Side-chain changes in a minibinder against an alphaproteobacterial single-stranded DNA-binding protein

The surface this binder covers is mostly beta strand, with a few adjoining loops, and it mixes exposed aromatic rings with acidic and basic side chains. It belongs to a single-stranded DNA-binding protein from Alphaproteobacteria, and the binder is a helical miniprotein of 64 residues. Every structure and every verdict on binding here is computed rather than measured.

Target sequence: MLNKAQLIGFTGADSEIRTTLKGKKYAVLRVATSRYTKKDNERQDFTTWHQVEIWSPGTVKWLEGRVLAKGSKVYVEGEIRNERYTDKDGKEHYFTKIVVAGPGHELKSLDRPETNPEAEPEPGEEG

Starting binder: GSRRERLLRGMRFALARIREAKRNGDLKGMYAHYDALMNLLFAAGPYDKDADRLSRRAKRVVLA

Predicted complex (target, then binder):
């Protein structure tokens, strides 16, 4: 069985950290992907929005230390999950998410070079 | 037009649900309705000042 989703896109809002009732932290990103066509000298864009949940503890910690601001370019590798919430009126709400939780999953910022393993904002070479 | 108005009404409805869930201590419900509101924001498209305002209100409720 295989459940793998991969995307490269831009965040539409700052990353968010949330805490469960048991005190476990996770992060949420909202990522846009687009494709376009050219027809009759006009570009037509098609945008799809994805909700991404980050449960990997190291990645959550990284996001706590440095918010991924709206407009950040990211690579996401995770699995598709469909979830349900039943509200107080008994109405069911369905959500589709991409989940980054463990081995074989990844979130990577594509705005930061991978030339320095200490990816903190230190006095980097490119000035 | 008509699609924009439906999106904004949906956002206002979701905001009311966010506030209600927060008052009741329903953290899971609060985030579910907040996420629904944010999906509507992105469907409204960039530079919609009314949708942006609603999303800022929702964020303030969630973080309060």
């Amino acid at each position: 069985m295989l459940n793998k989703a991969q995307l490269i896109g831009f965040t539409g809002a700052d990353s968010e950290i949330r805490t469960t009732l048991k005190g476990k932290k996770y992060a949420v990103l909202r990522v846009a992907t687009s494709r376009y066509t050219k027809k009759d000298n006009e570009r037509q864009d098609f945008t799809t929005w994805h909700q991404v949940e980050i449960w990997s503890p190291g990645t959550v910690k990284w996001l706590e230390g440095r918010v991924l601001a709206k407009g950040s370019k990211v690579y996401v590798e995770g699995e598709i999950r469909n979830e349900r919430y039943t509200d107080k009126d008994g109405k069911e709400h369905y959500f589709t998410k991409i989940v980054v939780a463990g081995p074989g999953h990844e979130l990577k910022s594509l705005d930061r070079p991978e030339t320095n393993p200490e990816a903190e904002p230190e006095p980097g070479e490119e000035g | 037009g008509s699609r924009r108005e439906r999106l904004l009404r949906g956002m206002r409805f979701a905001l009311a649900r966010i506030r209600e869930a927060k008052r009741n201590g329903d953290l899971k419900g609060m985030y579910a309705h907040y996420d629904a509101l944010m999906n509507l924001l992105f469907a409204a498209g960039p530079y919609d000042k009314d949708a942006d305002r609603l999303s800022r209100r929702a964020k303030r409720v969630v973080l309060a």

Each design is made from, and compared with, the best one so far, which I call the parent.

The first design changes binder tyrosine 31 to phenylalanine and phenylalanine 42 to methionine, and predicted binding comes out weaker than for the parent. Both sit in helix 2, where Tyr31 rests on target Arg18 and Phe42 on target Gly12, Arg30 and Trp49. The variant has no reliable bound structure, and this pair alone can't tell us which mutation is responsible.

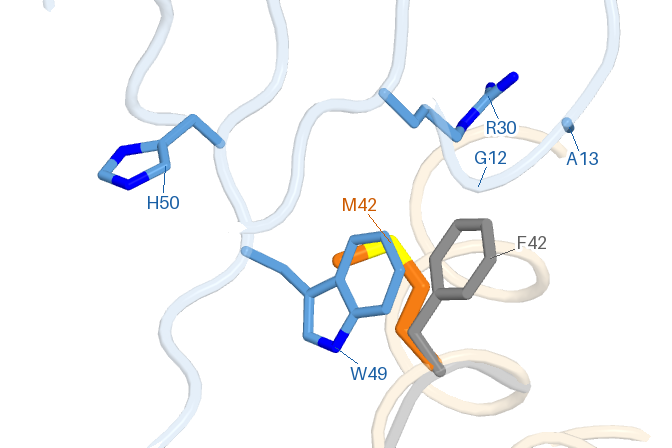
Phenylalanine 42 to methionine, overlaid on the parent's pose near target Gly12, Arg30 and Trp49, with the old side chain gray, the new one orange and target residues blue. Dashes in these pictures mark polar contacts in a single prediction; the text follows the consensus of the predictions, so the two can differ.

Changing tyrosine 34 to histidine and aspartate 35 to arginine in helix 2 gives a binder predicted to associate less readily than the parent. Tyr34 hydrogen bonds to target Glu16, while Asp35 forms salt bridges with target Arg18 and Arg30 and a hydrogen bond to Gln51. The new contacts are uncertain, but an arginine facing those arginines would plausibly be repelled.

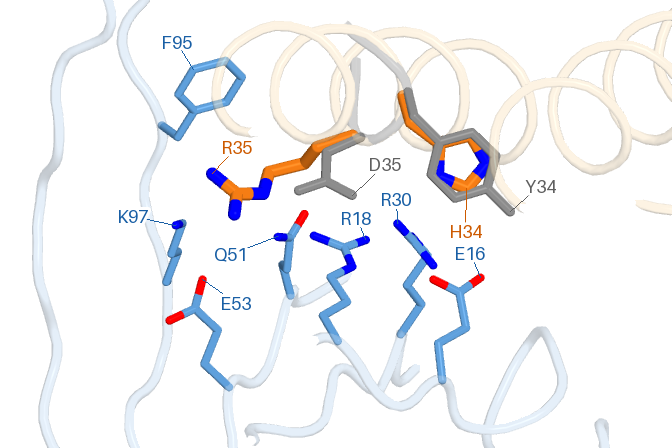
Tyrosine 34 to histidine and aspartate 35 to arginine, overlaid on the parent's pose near target Glu16, Arg18, Arg30 and Gln51.

It seems from the prediction that the leucine 27 to glycine variant binds less strongly than the parent. Leu27, early in helix 2, makes a hydrophobic contact with target Leu21. Glycine has no side chain to offer and may also loosen the helix, and the variant can't be placed with confidence.

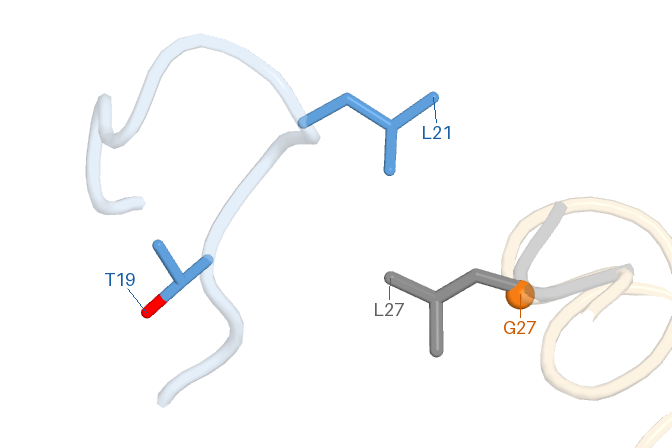
Leucine 27 to glycine, overlaid on the parent's pose beside target Thr19 and Leu21.

Here's the takeaway for phenylalanine 42 to tyrosine: predicted binding deteriorates. The mutation only adds a hydroxyl to the ring lying against target Gly12, Arg30 and Trp49. With no dependable model of the new complex, the contacts don't explain the loss.

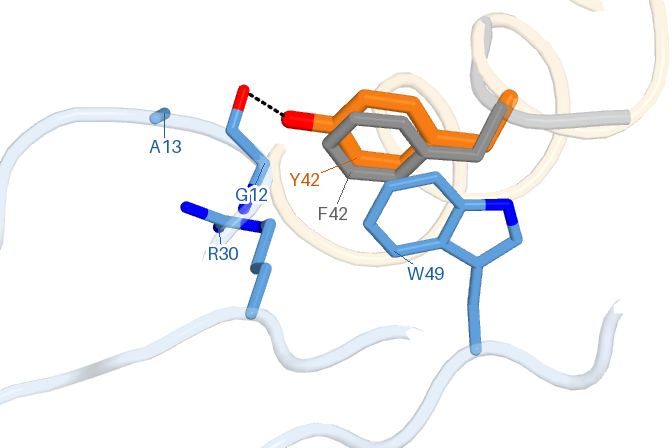
Phenylalanine 42 to tyrosine, with target Gly12, Arg30 and Trp49.

With glycine 29 to arginine, computed binding comes out weaker than for the parent. Gly29 in helix 2 only grazes target Tyr85. A long, charged side chain may be hard to accommodate there, though the variant's placement is too uncertain to show it.

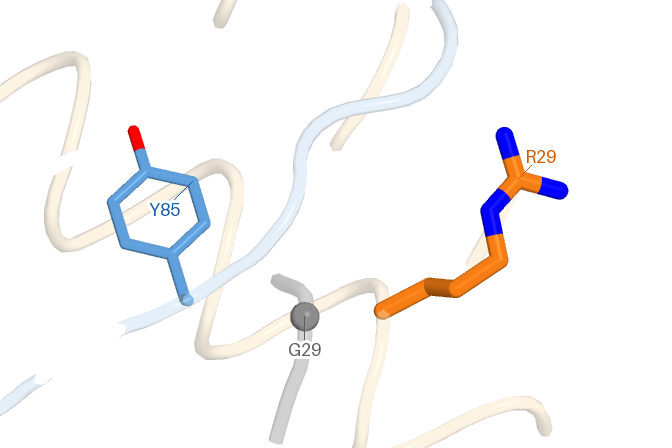
Glycine 29 to arginine, beside target Tyr85.

The variant with only phenylalanine 42 to methionine is expected to associate about as readily as the parent, which stays in place. Methionine keeps the contact with target Trp49 and gives up Gly12 and Arg30, so a flexible hydrophobic group appears adequate. That shifts suspicion in the first design toward the Tyr31 mutation, alone or in combination.

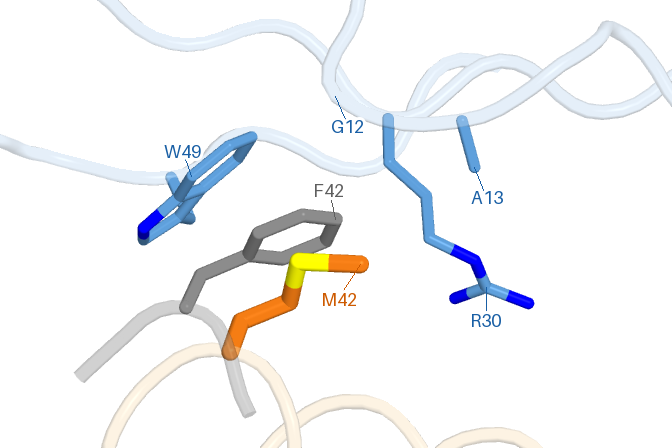
Phenylalanine 42 to methionine, with target Gly12, Arg30 and Trp49.

The aspartate 26 to tyrosine variant seems, as modelled, to bind less strongly than the parent. Binder Asp26 sits in the loop before helix 2 and hydrogen bonds to target Tyr85. No clear binding mode emerges for the variant, and losing that bond to a bulky ring is one possible reason.

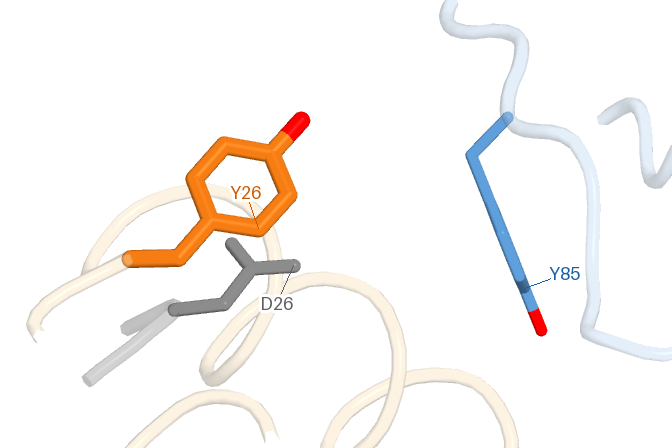
Binder aspartate 26 to tyrosine, beside target Tyr85.

For leucine 27 to serine, the upshot is that predicted binding falls, again without a trustworthy pose. Serine and glycine both lack the greasy bulk that leucine sets against target Leu21, so lost hydrophobic packing is the simplest reading of both results.

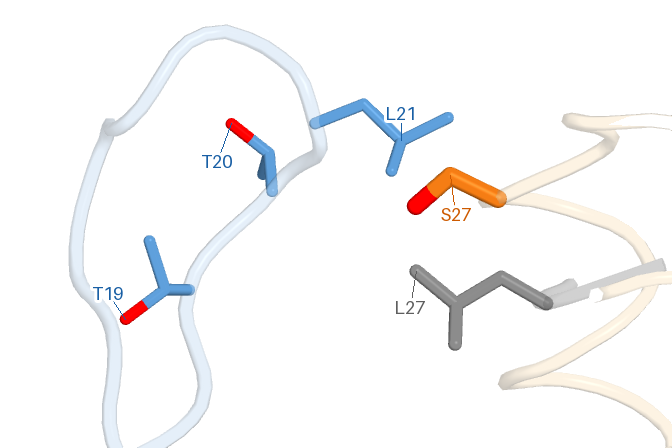
Leucine 27 to serine, with target Thr19, Thr20 and Leu21.

With aspartate 35 to tryptophan, modelled binding is weaker than for the parent, and the bound arrangement is unresolved. Tryptophan is large and can't replace the salt bridges to target Arg18 and Arg30. Like arginine earlier, it removes a compact negative charge from a spot that probably needs one.

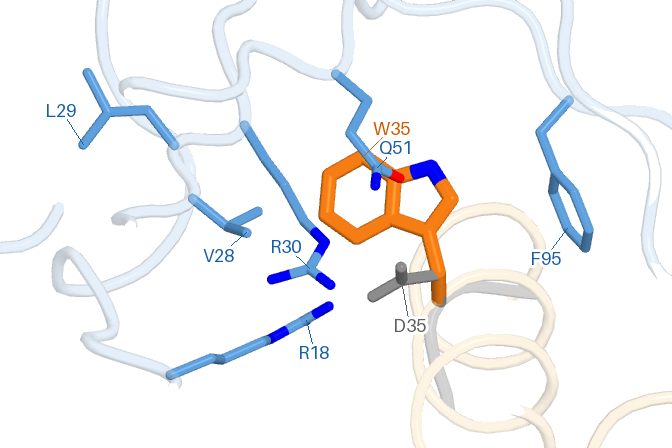
Aspartate 35 to tryptophan, overlaid on the parent's pose near target Arg18, Arg30, Gln51 and Phe95.

Taken alone, tyrosine 34 to histidine gives a binder predicted to associate more readily, and it becomes the parent. Tyr34 packs against and hydrogen bonds to target Glu16, whereas His34 only brushes Glu16, Arg18 and Arg30. Binder Asp35 also stops packing against target Gln51, so the contacts don't account for the gain. The result does point to Arg35 as the trouble in the earlier pair.

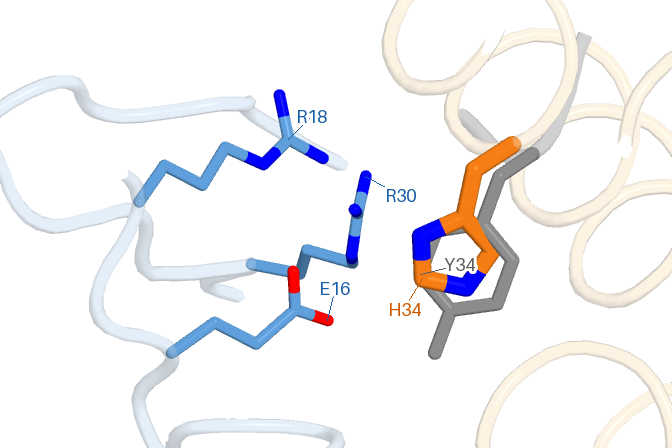
Tyrosine 34 to histidine, with target Glu16, Arg18 and Arg30.

It seems that the leucine 63 to tyrosine variant binds far more strongly than the parent in the prediction, and it is carried forward. Leu63, near the end of helix 3, has no consistent contact with the target. Tyr63 lies against target Glu16 and Arg18 and hydrogen bonds to both. Tyrosine probably suits this charged patch because its ring can cover the side chains' carbon stems while its hydroxyl meets polar groups.

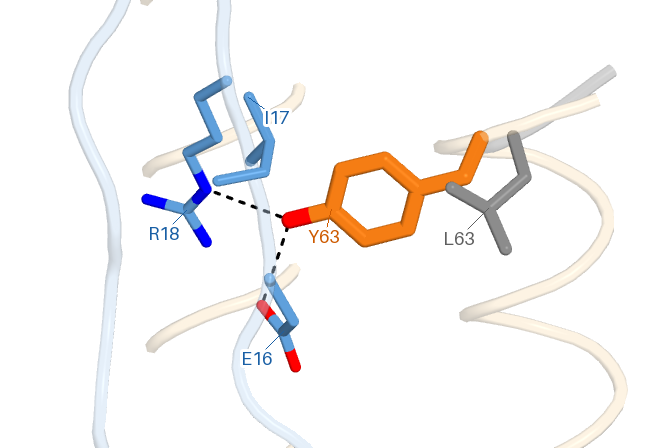
Leucine 63 to tyrosine, with target Glu16, Ile17 and Arg18.

Here's the takeaway for tyrosine 31 to phenylalanine plus aspartate 52 to asparagine: predicted binding deteriorates sharply, leaving no credible pose. In this parent, Tyr31 both rests on target Arg18 and hydrogen bonds to the backbone of target Thr19, while Asp52 in helix 3 makes no lasting contact. The missing hydroxyl is the likelier cause, but neither mutation is tested alone.

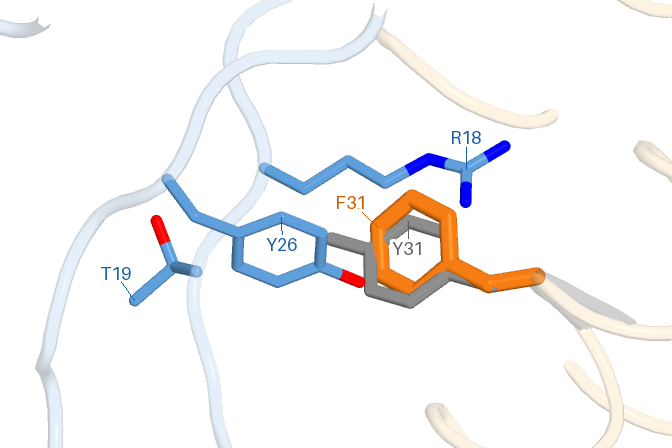
Tyrosine 31 to phenylalanine, overlaid on the parent's pose near target Arg18, Thr19 and Tyr26.

With asparagine 24 to aspartate and lysine 28 to asparagine, computed binding comes out stronger than for the parent, and both are kept. Position 24 in helix 1 goes from no regular contact to a salt bridge with target Lys88. Position 28 in helix 2 goes from lying against target Tyr85 to skimming it. A more negative surface near that lysine may help, though the credit can't be divided.

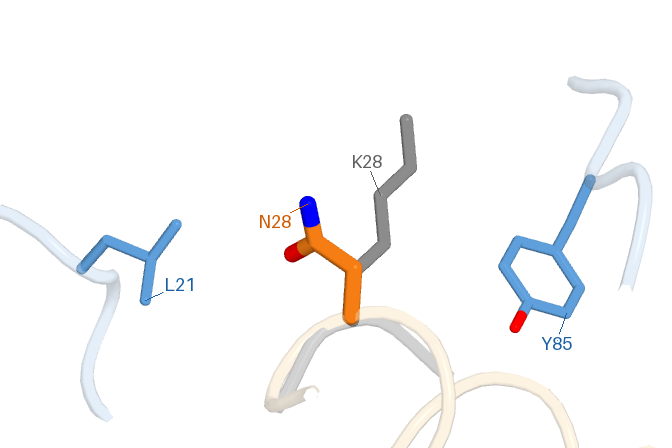
Lysine 28 to asparagine, with target Leu21 and Tyr85.

A variant combining aspartate 24 to tryptophan with tyrosine 31 to glutamine is predicted to associate far less readily than the parent. Tryptophan can't form the salt bridge to target Lys88, and glutamine lacks the phenol ring that spans target Arg18 and the Thr19 backbone. Either loss could matter, and there is no reliable complex to inspect.

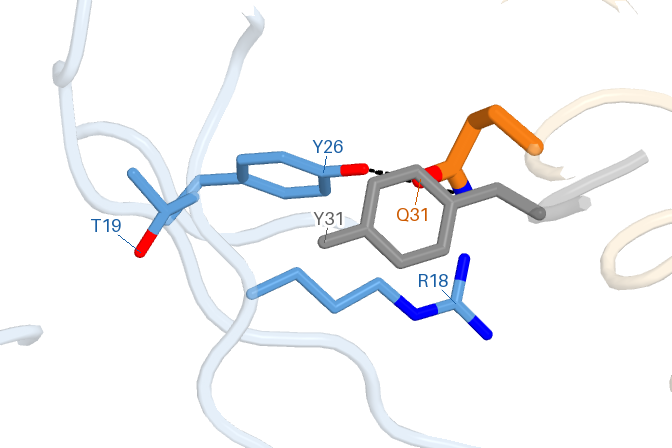
Tyrosine 31 to glutamine, with target Arg18, Thr19 and Tyr26.

On the current parent, phenylalanine 42 to tyrosine seems to leave predicted binding about as strong, and it isn't kept. Tyr42 still meets target Arg30 and Trp49 but loses Gly12, and a salt bridge from binder Lys59 to target Asp14 disappears. The same mutation is unfavorable in the starting binder, so its cost apparently depends on the rest of the interface.

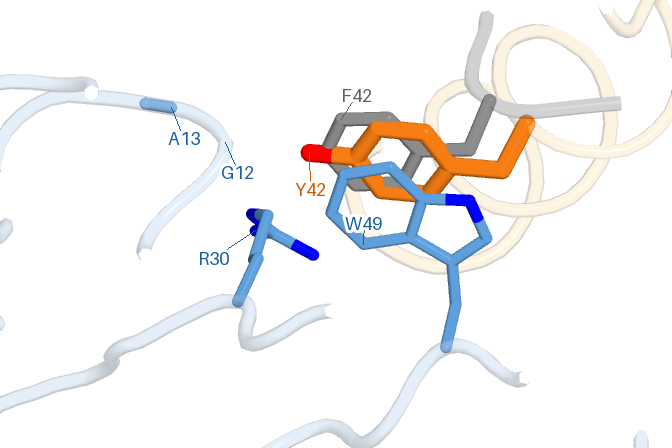
Phenylalanine 42 to tyrosine, with target Gly12, Ala13, Arg30 and Trp49.

For alanine 36 to isoleucine, the upshot is that predicted binding improves, and the mutation is kept. Ala36 in helix 2 hardly reaches target Phe95, while Ile36 sits against both His93 and Phe95. The larger, branched side chain likely fills space over those rings.

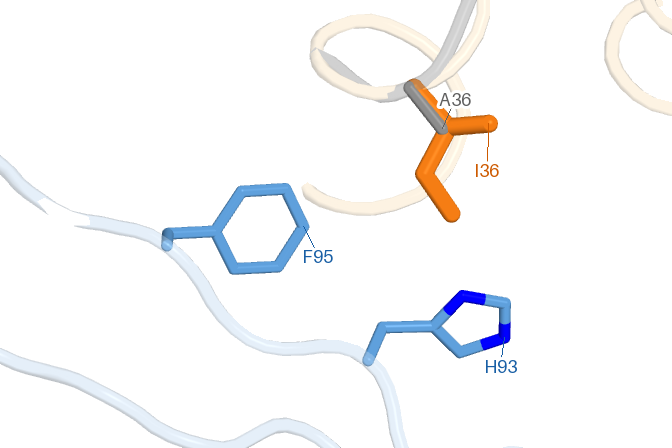
Alanine 36 to isoleucine, with target His93 and Phe95.

That design is the best of the series, with predicted binding far stronger than at the start. It carries His34, Tyr63, Asp24, Asn28 and Ile36.

Final binder: GSRRERLLRGMRFALARIREAKRDGDLNGMYAHHDILMNLLFAAGPYDKDADRLSRRAKRVVYA

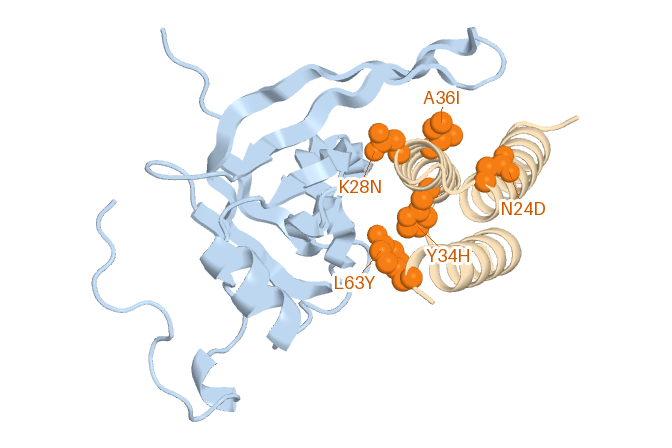
The whole final complex, with the target pale blue, the binder pale orange and side chains that differ from the start as orange spheres.

Against this target, the predictions favor an interface built on binder helix 2. They favor a small acid at 35 facing target Arg18 and Arg30, and tyrosine at 31 reaching the target's Thr19 backbone, although Tyr31 is only ever mutated alongside another residue. Hydrophobic side chains suit 27 against target Leu21, 36 against His93 and Phe95, and 42 against Trp49. Histidine is preferred to tyrosine at 34, and in the final model it hydrogen bonds to target Arg18.

Outside that helix, the predictions strongly favor tyrosine at 63, against target Glu16 and Arg18. Complementary charges complete the interface, pairing binder Arg17, Glu20 and Lys59 with target Asp89, Lys88 and Asp14, respectively. Asp24 and Asn28 are favored as a pair, though the Asp24 salt bridge doesn't persist in the final model. The binder changes to avoid, by these predictions, are tiny or small polar residues at 27, bulk or positive charge at 35, arginine at 29, tyrosine at 26 and probably the loss of tyrosine at 31.